User: A helical lysine, surrounded by antibody loops, stands out at this site on an archaeal LexA repressor DNA-binding domain-containing protein. The binder is an Fv.

Target: MSRKLTEFQKKVYDFIKEHNEMIVSNVPKNMRGAIPSLKNAGLIETFRKPVTQWASKKKLFVKSINKKHP

Starting binder: VH: QVQLQESGPGLVKPSETLSLTCTVSGGSISISSYEWGWIRQPPGKGLEWIGSITSGGFTDYNPSLKSRVTISVDTSKNQFSLKMNSMTAADTAVYYCARYGDDDEDDEDYFFYDDFAYWGQGTLVTVSS VL: QSALTQPPSVSGAPGQRVAISCTGSSAFIEDFFRVHWYQQLPRTAPKLLIYGNNKRPSGVPDRFSGSQSGTSASLVITGLQPEDEADYFCQSLDTSTLATVFGTGTKVTVL

Predicted complex (target, then binder):
């Protein structure tokens, strides 16, 4: 049995996958609501890193998980 | 504190293009965490979301208006703008620019609210021949 | 378009409690149903009153509260005061279109 995503979740997953990795503040507000459920489904992950190598402050990023399937 | 001020013509002829600019002061549009929006209100009626733009240039538009709306950012002038083609009398309204509220990046569920925390004063645009 | 329906008007005497409903279709209920409320005094811009269903921004009195259940949300004003006479709008996301939608609006009259 495969997992089922809502149309909203599919749209947001596809947006994140198209961009590979992006700062969450560039994900439109209307899409961000799907991030927790997509993370719980193992389709995306979030993490913190500096925006540049000189930045001391870290920002929240999101990326798709490219898990191969046999 | 951040302030938003709409500017543009108060009168537009039918079929012409509306062009409005929102000037941001007390804060920066530049690269980071904010998203900016346009909302309108016909006289005596409710609010209608027009669209939004992130600082990185990603736009969202109300599907009912999408074919004739463009929102853009000019970071060098600390401004964002609305263009709306093919204006009709039904487009007569007060037009507001706004900024979304701050993100709560410490929320472990990563909930990000889409409330409009800051609003301009609004500018009346009348479409009349 | 999908609608967030509010009663056109509600009224109460000073000191009383009024409630404003905001009702939508299932398109507004997703994993993260969030309703925001705005107060609009005459000839002014809307002001954020409640965000995230029940959170108050700094400076908003605690006599304003919000809640949600199912496809409906509610704004409650207790201890009604004359300055509360205004229009009130809810806001939520239509997840089928990814469009931000404002409610139809409610005029609160203080008797």

How should I read the swaps?

Expert: That lysine is the target's Lys29. Binder residues are marked VH or VL and numbered sequentially along each chain; unmarked residues are the target's. Each variant is compared with the parent, the best design so far. All structures, and all verdicts on binding, are computed rather than measured.

User: Can VH p.Glu105Asp/p.Asp114Asn be regarded as beneficial for engaging the target?

Expert: Yes, it is predicted to be beneficial, and becomes the parent. In CDR-H3, the shorter VH Asp105 keeps the salt bridge to Arg48, adds packing against Lys59 and Leu60, and hydrogen-bonds to the Leu60 backbone. VH Asn114 rests against Lys29 and hydrogen-bonds to Asn30, which the aspartate only grazes. Either swap could supply the gain.

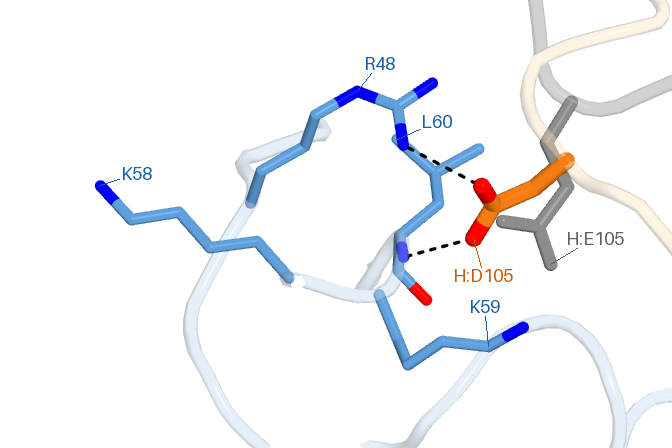
VH p.Glu105Asp beside Arg48, Lys59 and Leu60, with the old side chain gray, the new one orange and target residues blue. Throughout, dashed lines are the polar contacts of just the one model drawn; some don't hold up in repeat predictions, and the text doesn't count them.

User: Is VH p.Asp60Ser/p.Asp102Glu deleterious to binding?

Expert: No; it is modelled as advantageous, and both swaps carry forward. VH Ser60 mostly withdraws from Pro28, and VH Glu102 gives up a backbone hydrogen bond to Lys29. Elsewhere, VH Thr54 gains a hydrogen bond to Asn26 and VL Leu98 meets Met31, so the benefit may be indirect.

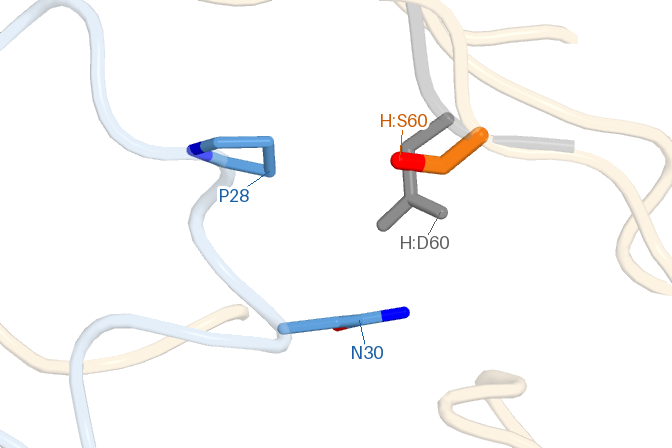
VH p.Asp60Ser beside Pro28 and Asn30.

User: So if I introduce VH p.Gly57Asp/VL p.Ala99Gln, does binding go down?

Expert: No, predicted binding holds steady, and the parent stays. VH Asp57 loses a faint contact with Asn26, while VL Gln99, like the alanine, only brushes Asn30. Both positions look peripheral.

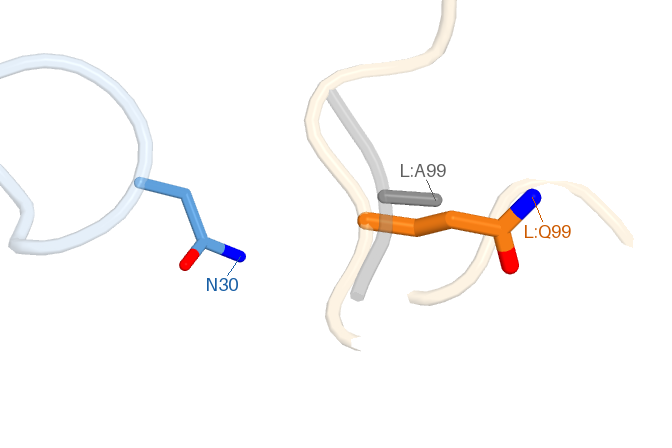
VL p.Ala99Gln beside Asn30.

User: Does the VL p.Arg34Leu variant enhance binding?

Expert: No, computed binding is unaltered, so the swap is dropped. The arginine hardly reaches Gly33 and the leucine makes no lasting contact, suggesting this charge contributes little.

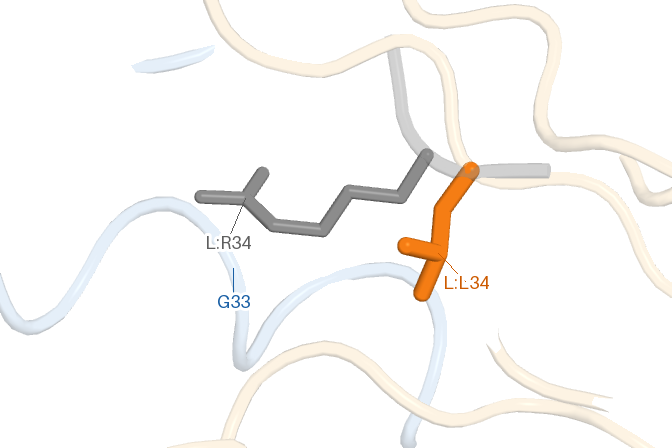
VL p.Arg34Leu beside Gly33.

User: Does VH p.Asp106Lys bind more tightly than the parent?

Expert: No; predicted binding is essentially unchanged, and the parent stays. The salt bridge to Arg48 disappears and the lysine finds no partner. That bridge seems dispensable, perhaps because VH Asp105 also engages Arg48.

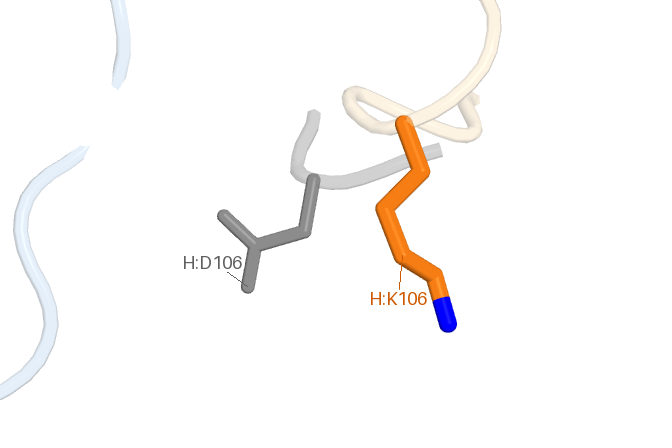
VH p.Asp106Lys, with the old binder laid onto the new pose and no target residue close enough to draw.

User: After VH p.Gly56Ala, does the binder bind more or less avidly?

Expert: Apparently neither in the model, so the glycine stays. Packing against Asn26 replaces a backbone hydrogen bond to it. VH Thr54 also loses its bond to Asn26, while VH Ser33 gains one to Ser25, plausibly an even trade.

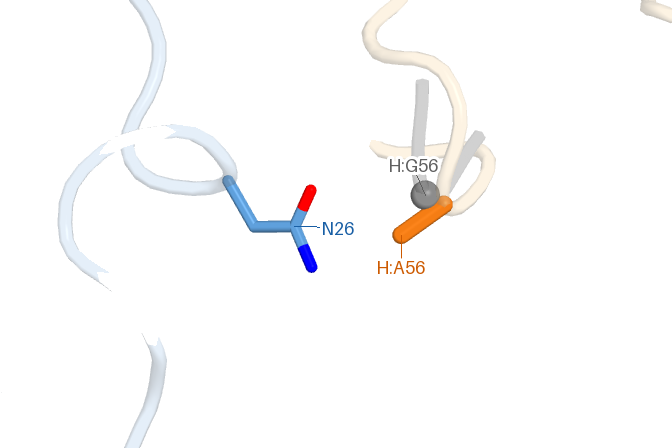
VH p.Gly56Ala beside Asn26.

User: Can VH p.Glu35Val/VL p.Asp31Tyr be considered beneficial?

Expert: No, it is predicted to be highly detrimental and is discarded. In the parent, VH Glu35 lies against Pro28 and Lys29 and hydrogen-bonds to the Lys29 backbone, while VL Asp31 has no stable contact. Valine's side chain cannot make that bond, a likely cause, but the swaps come together and the variant cannot be placed reliably.

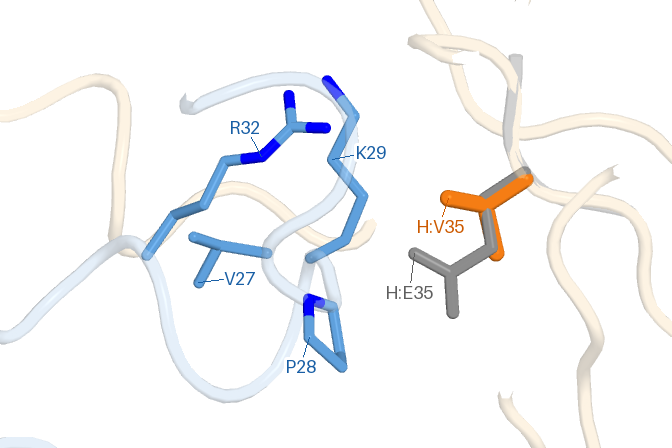
VH p.Glu35Val laid onto the parent's pose, near Pro28, Lys29 and Arg32.

User: Is VH p.Ser60Lys deleterious to binding?

Expert: Yes, severely so in the prediction, and the serine stays. Serine just skims Pro28, and the lysine variant has no trustworthy bound arrangement. A long, positive side chain may crowd this spot or be repelled by Lys29, problems that serine and aspartate would avoid.

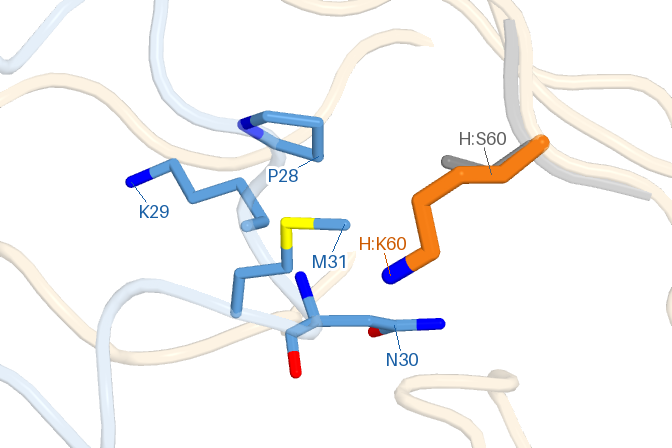
VH p.Ser60Lys laid onto the parent's pose, near Pro28, Lys29 and Asn30.

User: If I introduce VH p.Asp105Glu/VL p.Thr95Ser, does binding drop?

Expert: No, it is expected to hold steady, and neither swap is kept. VH Glu105 retains the Arg48 and Leu60 contacts and adds a salt bridge to Lys59; VL Ser95 still touches Phe8. Either acid seems to suit this basic patch.

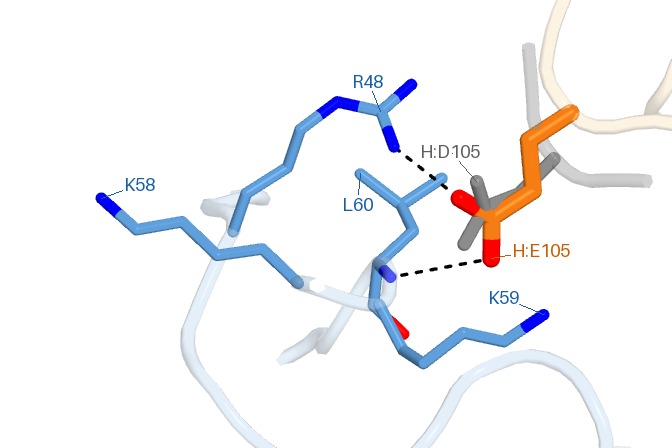
VH p.Asp105Glu beside Arg48, Lys59 and Leu60.

User: Does VL p.Ser96Asn enhance binding?

Expert: No, modelled binding is unaltered, and the parent stands. Both residues hydrogen-bond to Lys11 through their backbone, which probably makes the side chain secondary.

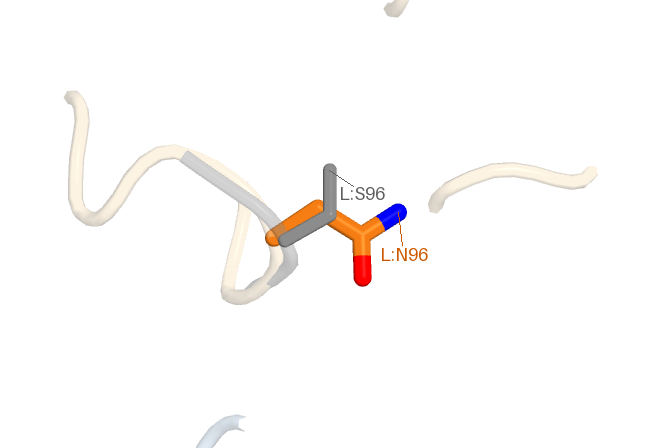
VL p.Ser96Asn, with no target residue near enough to show.

User: Does the VH p.Tyr110Leu/p.Phe111Trp variant bind more tightly than the parent?

Expert: No; computed binding is about the same, so it is set aside. VH Leu110 loses the tyrosine's backbone hydrogen bond to Lys29. VH Trp111 keeps the phenylalanine's packing with Val24, Arg32 and Leu60, leaves Ser25 and reaches Ile35 and Pro36, while its backbone bonding shifts from Lys29 and Arg32 to Gly33. Gains and losses may cancel.

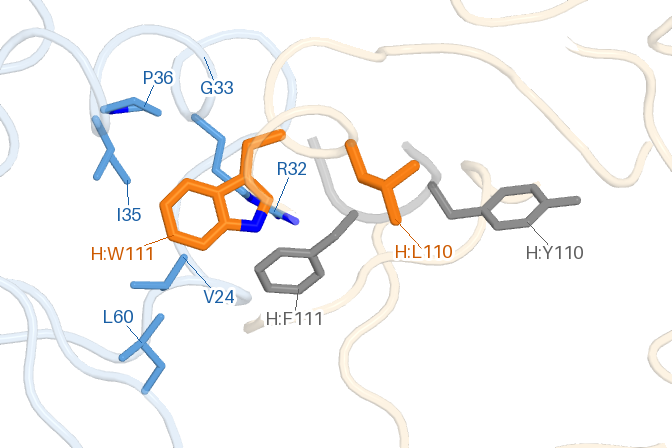
VH p.Tyr110Leu/p.Phe111Trp near Val24, Arg32, Ile35 and Pro36, with the old binder laid onto the new pose.

User: After VH p.Phe112Tyr, is the target bound more or less avidly?

Expert: More avidly, the prediction suggests, and this becomes the parent. The phenylalanine leans on Arg32, whereas the tyrosine lies against Gly33 and Pro36. Glycine and proline offer a ring a good surface, so better seating may explain the gain; no hydrogen bond from the new hydroxyl to the target appears.

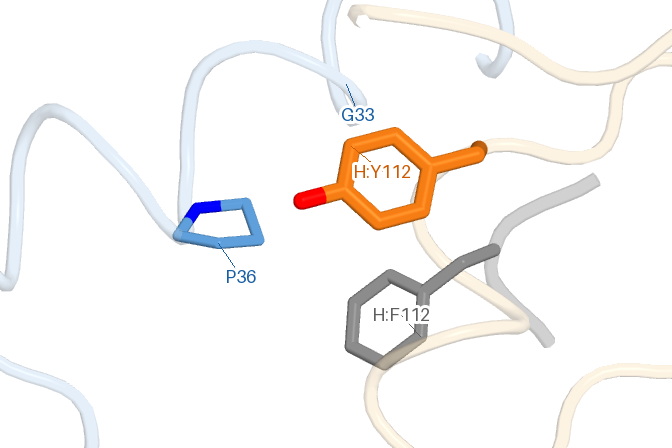
VH p.Phe112Tyr near Gly33 and Pro36, with the old binder laid onto the new pose.

User: Can VH p.Glu35Met/p.Gly101Glu be regarded as beneficial?

Expert: No, it is computed to be strongly detrimental and is dropped. In the parent, VH Glu35 hydrogen-bonds to the Lys29 backbone, and the backbone of VH Gly101 also bonds to Lys29. Losing the carboxylate or crowding the glycine's space could disrupt this, but there is no dependable structure to say which.

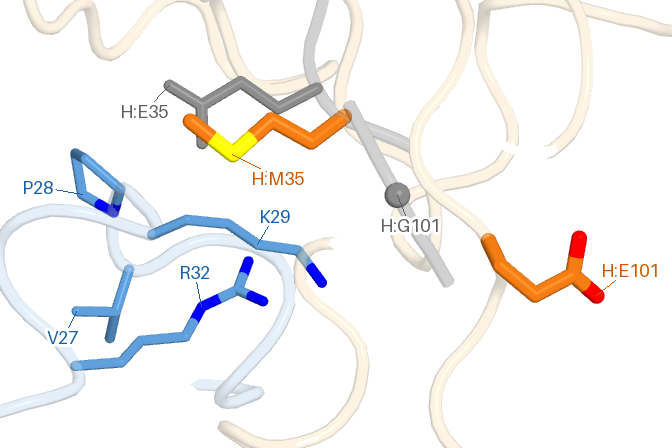
VH p.Glu35Met/p.Gly101Glu near Pro28, Lys29 and Arg32.

User: Is VH p.Phe58Leu/p.Asp106Trp deleterious?

Expert: No, it is predicted to be neutral, and the parent remains. The smaller VH Leu58 keeps Phe15 and Asn26 but loses His19 and Met22. VH Trp106 packs against Arg48 in place of the salt bridge, again suggesting that this charge is optional.

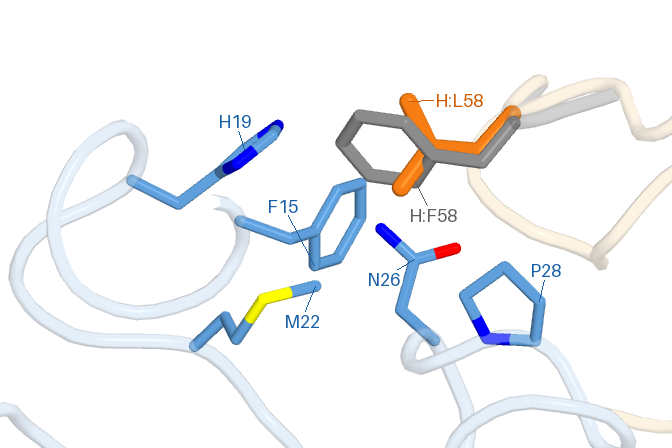
VH p.Phe58Leu beside Phe15, His19, Met22 and Asn26.

User: So with VL p.Ser96Gly, does binding go down?

Expert: No, it holds steady in the model, and the serine stays. The backbone hydrogen bond to Lys11 survives even without a side chain.

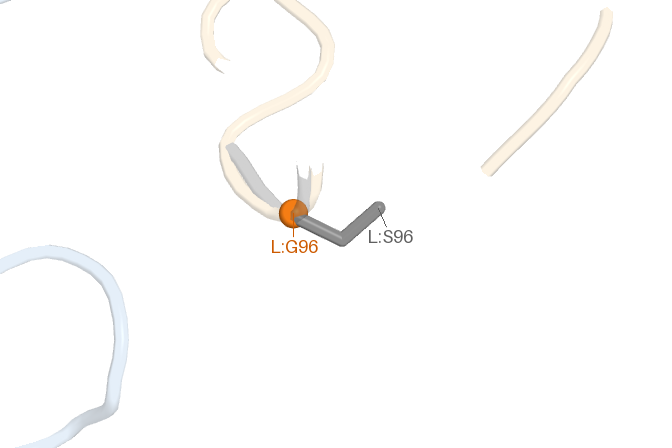
VL p.Ser96Gly, with no target residue within drawing distance.

User: Does the VL p.Ser96His/p.Leu98Asn variant enhance binding?

Expert: No, it sharply reduces predicted binding and is rejected. The parent's VL Leu98 nestles among Phe8, Lys11 and Met31, its backbone bonded to Asn30, and polar asparagine would suit that greasy patch poorly. Since VL Ser96 tolerates other swaps, losing the leucine is the likelier cause, though histidine is untested alone and the variant's placement is uncertain.

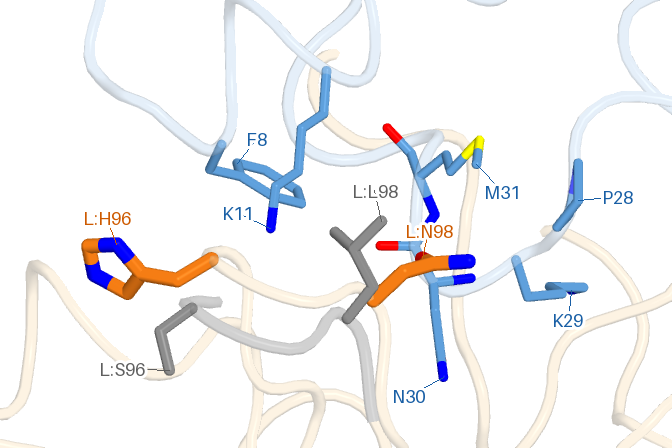
VL p.Ser96His/p.Leu98Asn laid onto the parent's pose, near Phe8, Lys11, Asn30 and Met31.

User: Does VH p.Phe111Tyr/p.Tyr112Phe bind more tightly than the parent?

Expert: No; modelled binding is weaker, so the parent stays. VH Tyr111 loses Val24, and VH Phe112 keeps Gly33 but loses Pro36. The bond from VH Asp105 to Leu60 also goes. Undoing the favorable tyrosine probably contributes, and a hydroxyl may be unwelcome near Val24.

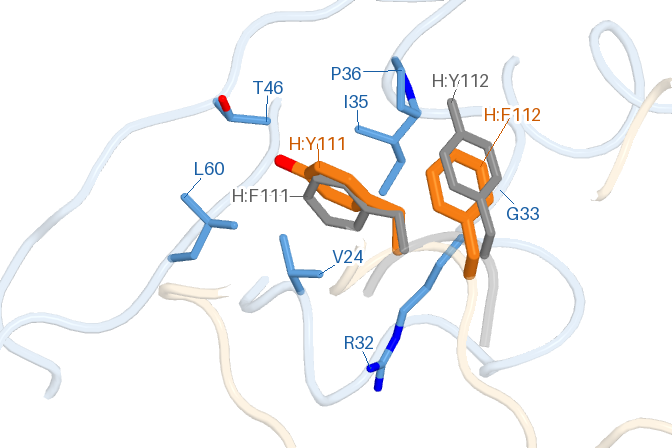
VH p.Phe111Tyr/p.Tyr112Phe near Val24, Gly33, Pro36 and Leu60.

User: After VH p.Thr54Met/VL p.Leu93Val, does it bind more or less avidly?

Expert: Less avidly, going by the prediction, so neither swap is kept. VH Met54 adds Val27 to its Asn26 and Pro28 contacts, but VH Gly56 loses its bond to Asn26 and VH Glu35 its packing with Pro28, possibly through crowding. The shorter VL Val93 keeps Asn30 but no longer reaches Phe8. Either could be responsible.

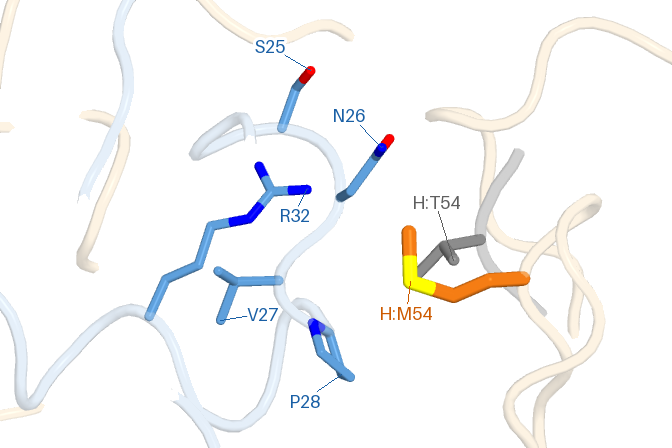
VH p.Thr54Met beside Asn26, Val27 and Pro28.

User: Which design comes out best?

Expert: The one carrying VH p.Asp60Ser/p.Asp102Glu/p.Glu105Asp/p.Phe112Tyr/p.Asp114Asn, with VL unchanged. It is predicted to bind far better than the start, with a confidently modelled interface.

Its sequence: VH: QVQLQESGPGLVKPSETLSLTCTVSGGSISISSYEWGWIRQPPGKGLEWIGSITSGGFTSYNPSLKSRVTISVDTSKNQFSLKMNSMTAADTAVYYCARYGEDDDDDEDYFYYNDFAYWGQGTLVTVSS VL: QSALTQPPSVSGAPGQRVAISCTGSSAFIEDFFRVHWYQQLPRTAPKLLIYGNNKRPSGVPDRFSGSQSGTSASLVITGLQPEDEADYFCQSLDTSTLATVFGTGTKVTVL

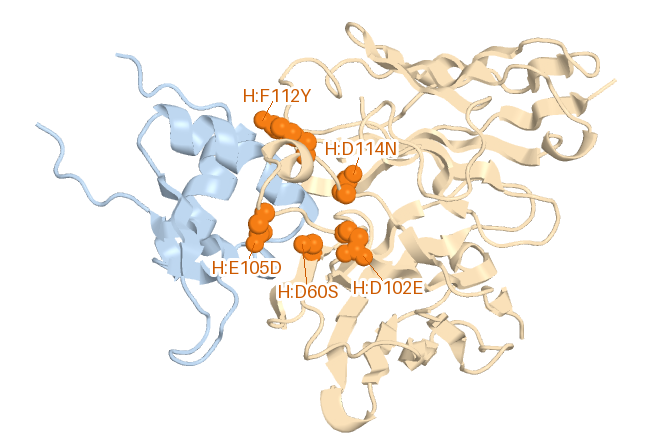
The final complex, with the target pale blue, the binder pale orange and side chains that differ from the start as orange spheres.

User: What does this target want from a binder?

Expert: The predictions favor polar partners around Lys29 and Asn30: acidic VH Glu35 and VH Asp103, the backbone of VH Gly101, and neutral VH Asn114. At VH position 105, either acid serves near Arg48 and Leu60.

They also favor aromatic and aliphatic packing, with VH Phe111 on Val24, Ile35 and Leu60, and VL Leu93 and VL Leu98 against Phe8. VH Tyr112, over Gly33 and Pro36, is the only gain traced to a single swap. VH position 106 and VL position 96 look permissive.

Keep VH position 60 small, and avoid lysine there. Less certainly, since the evidence comes from paired swaps, avoid nonpolar replacements for VH Glu35, extra bulk at VH positions 54 and 101, and shorter or polar substitutes for those VL leucines.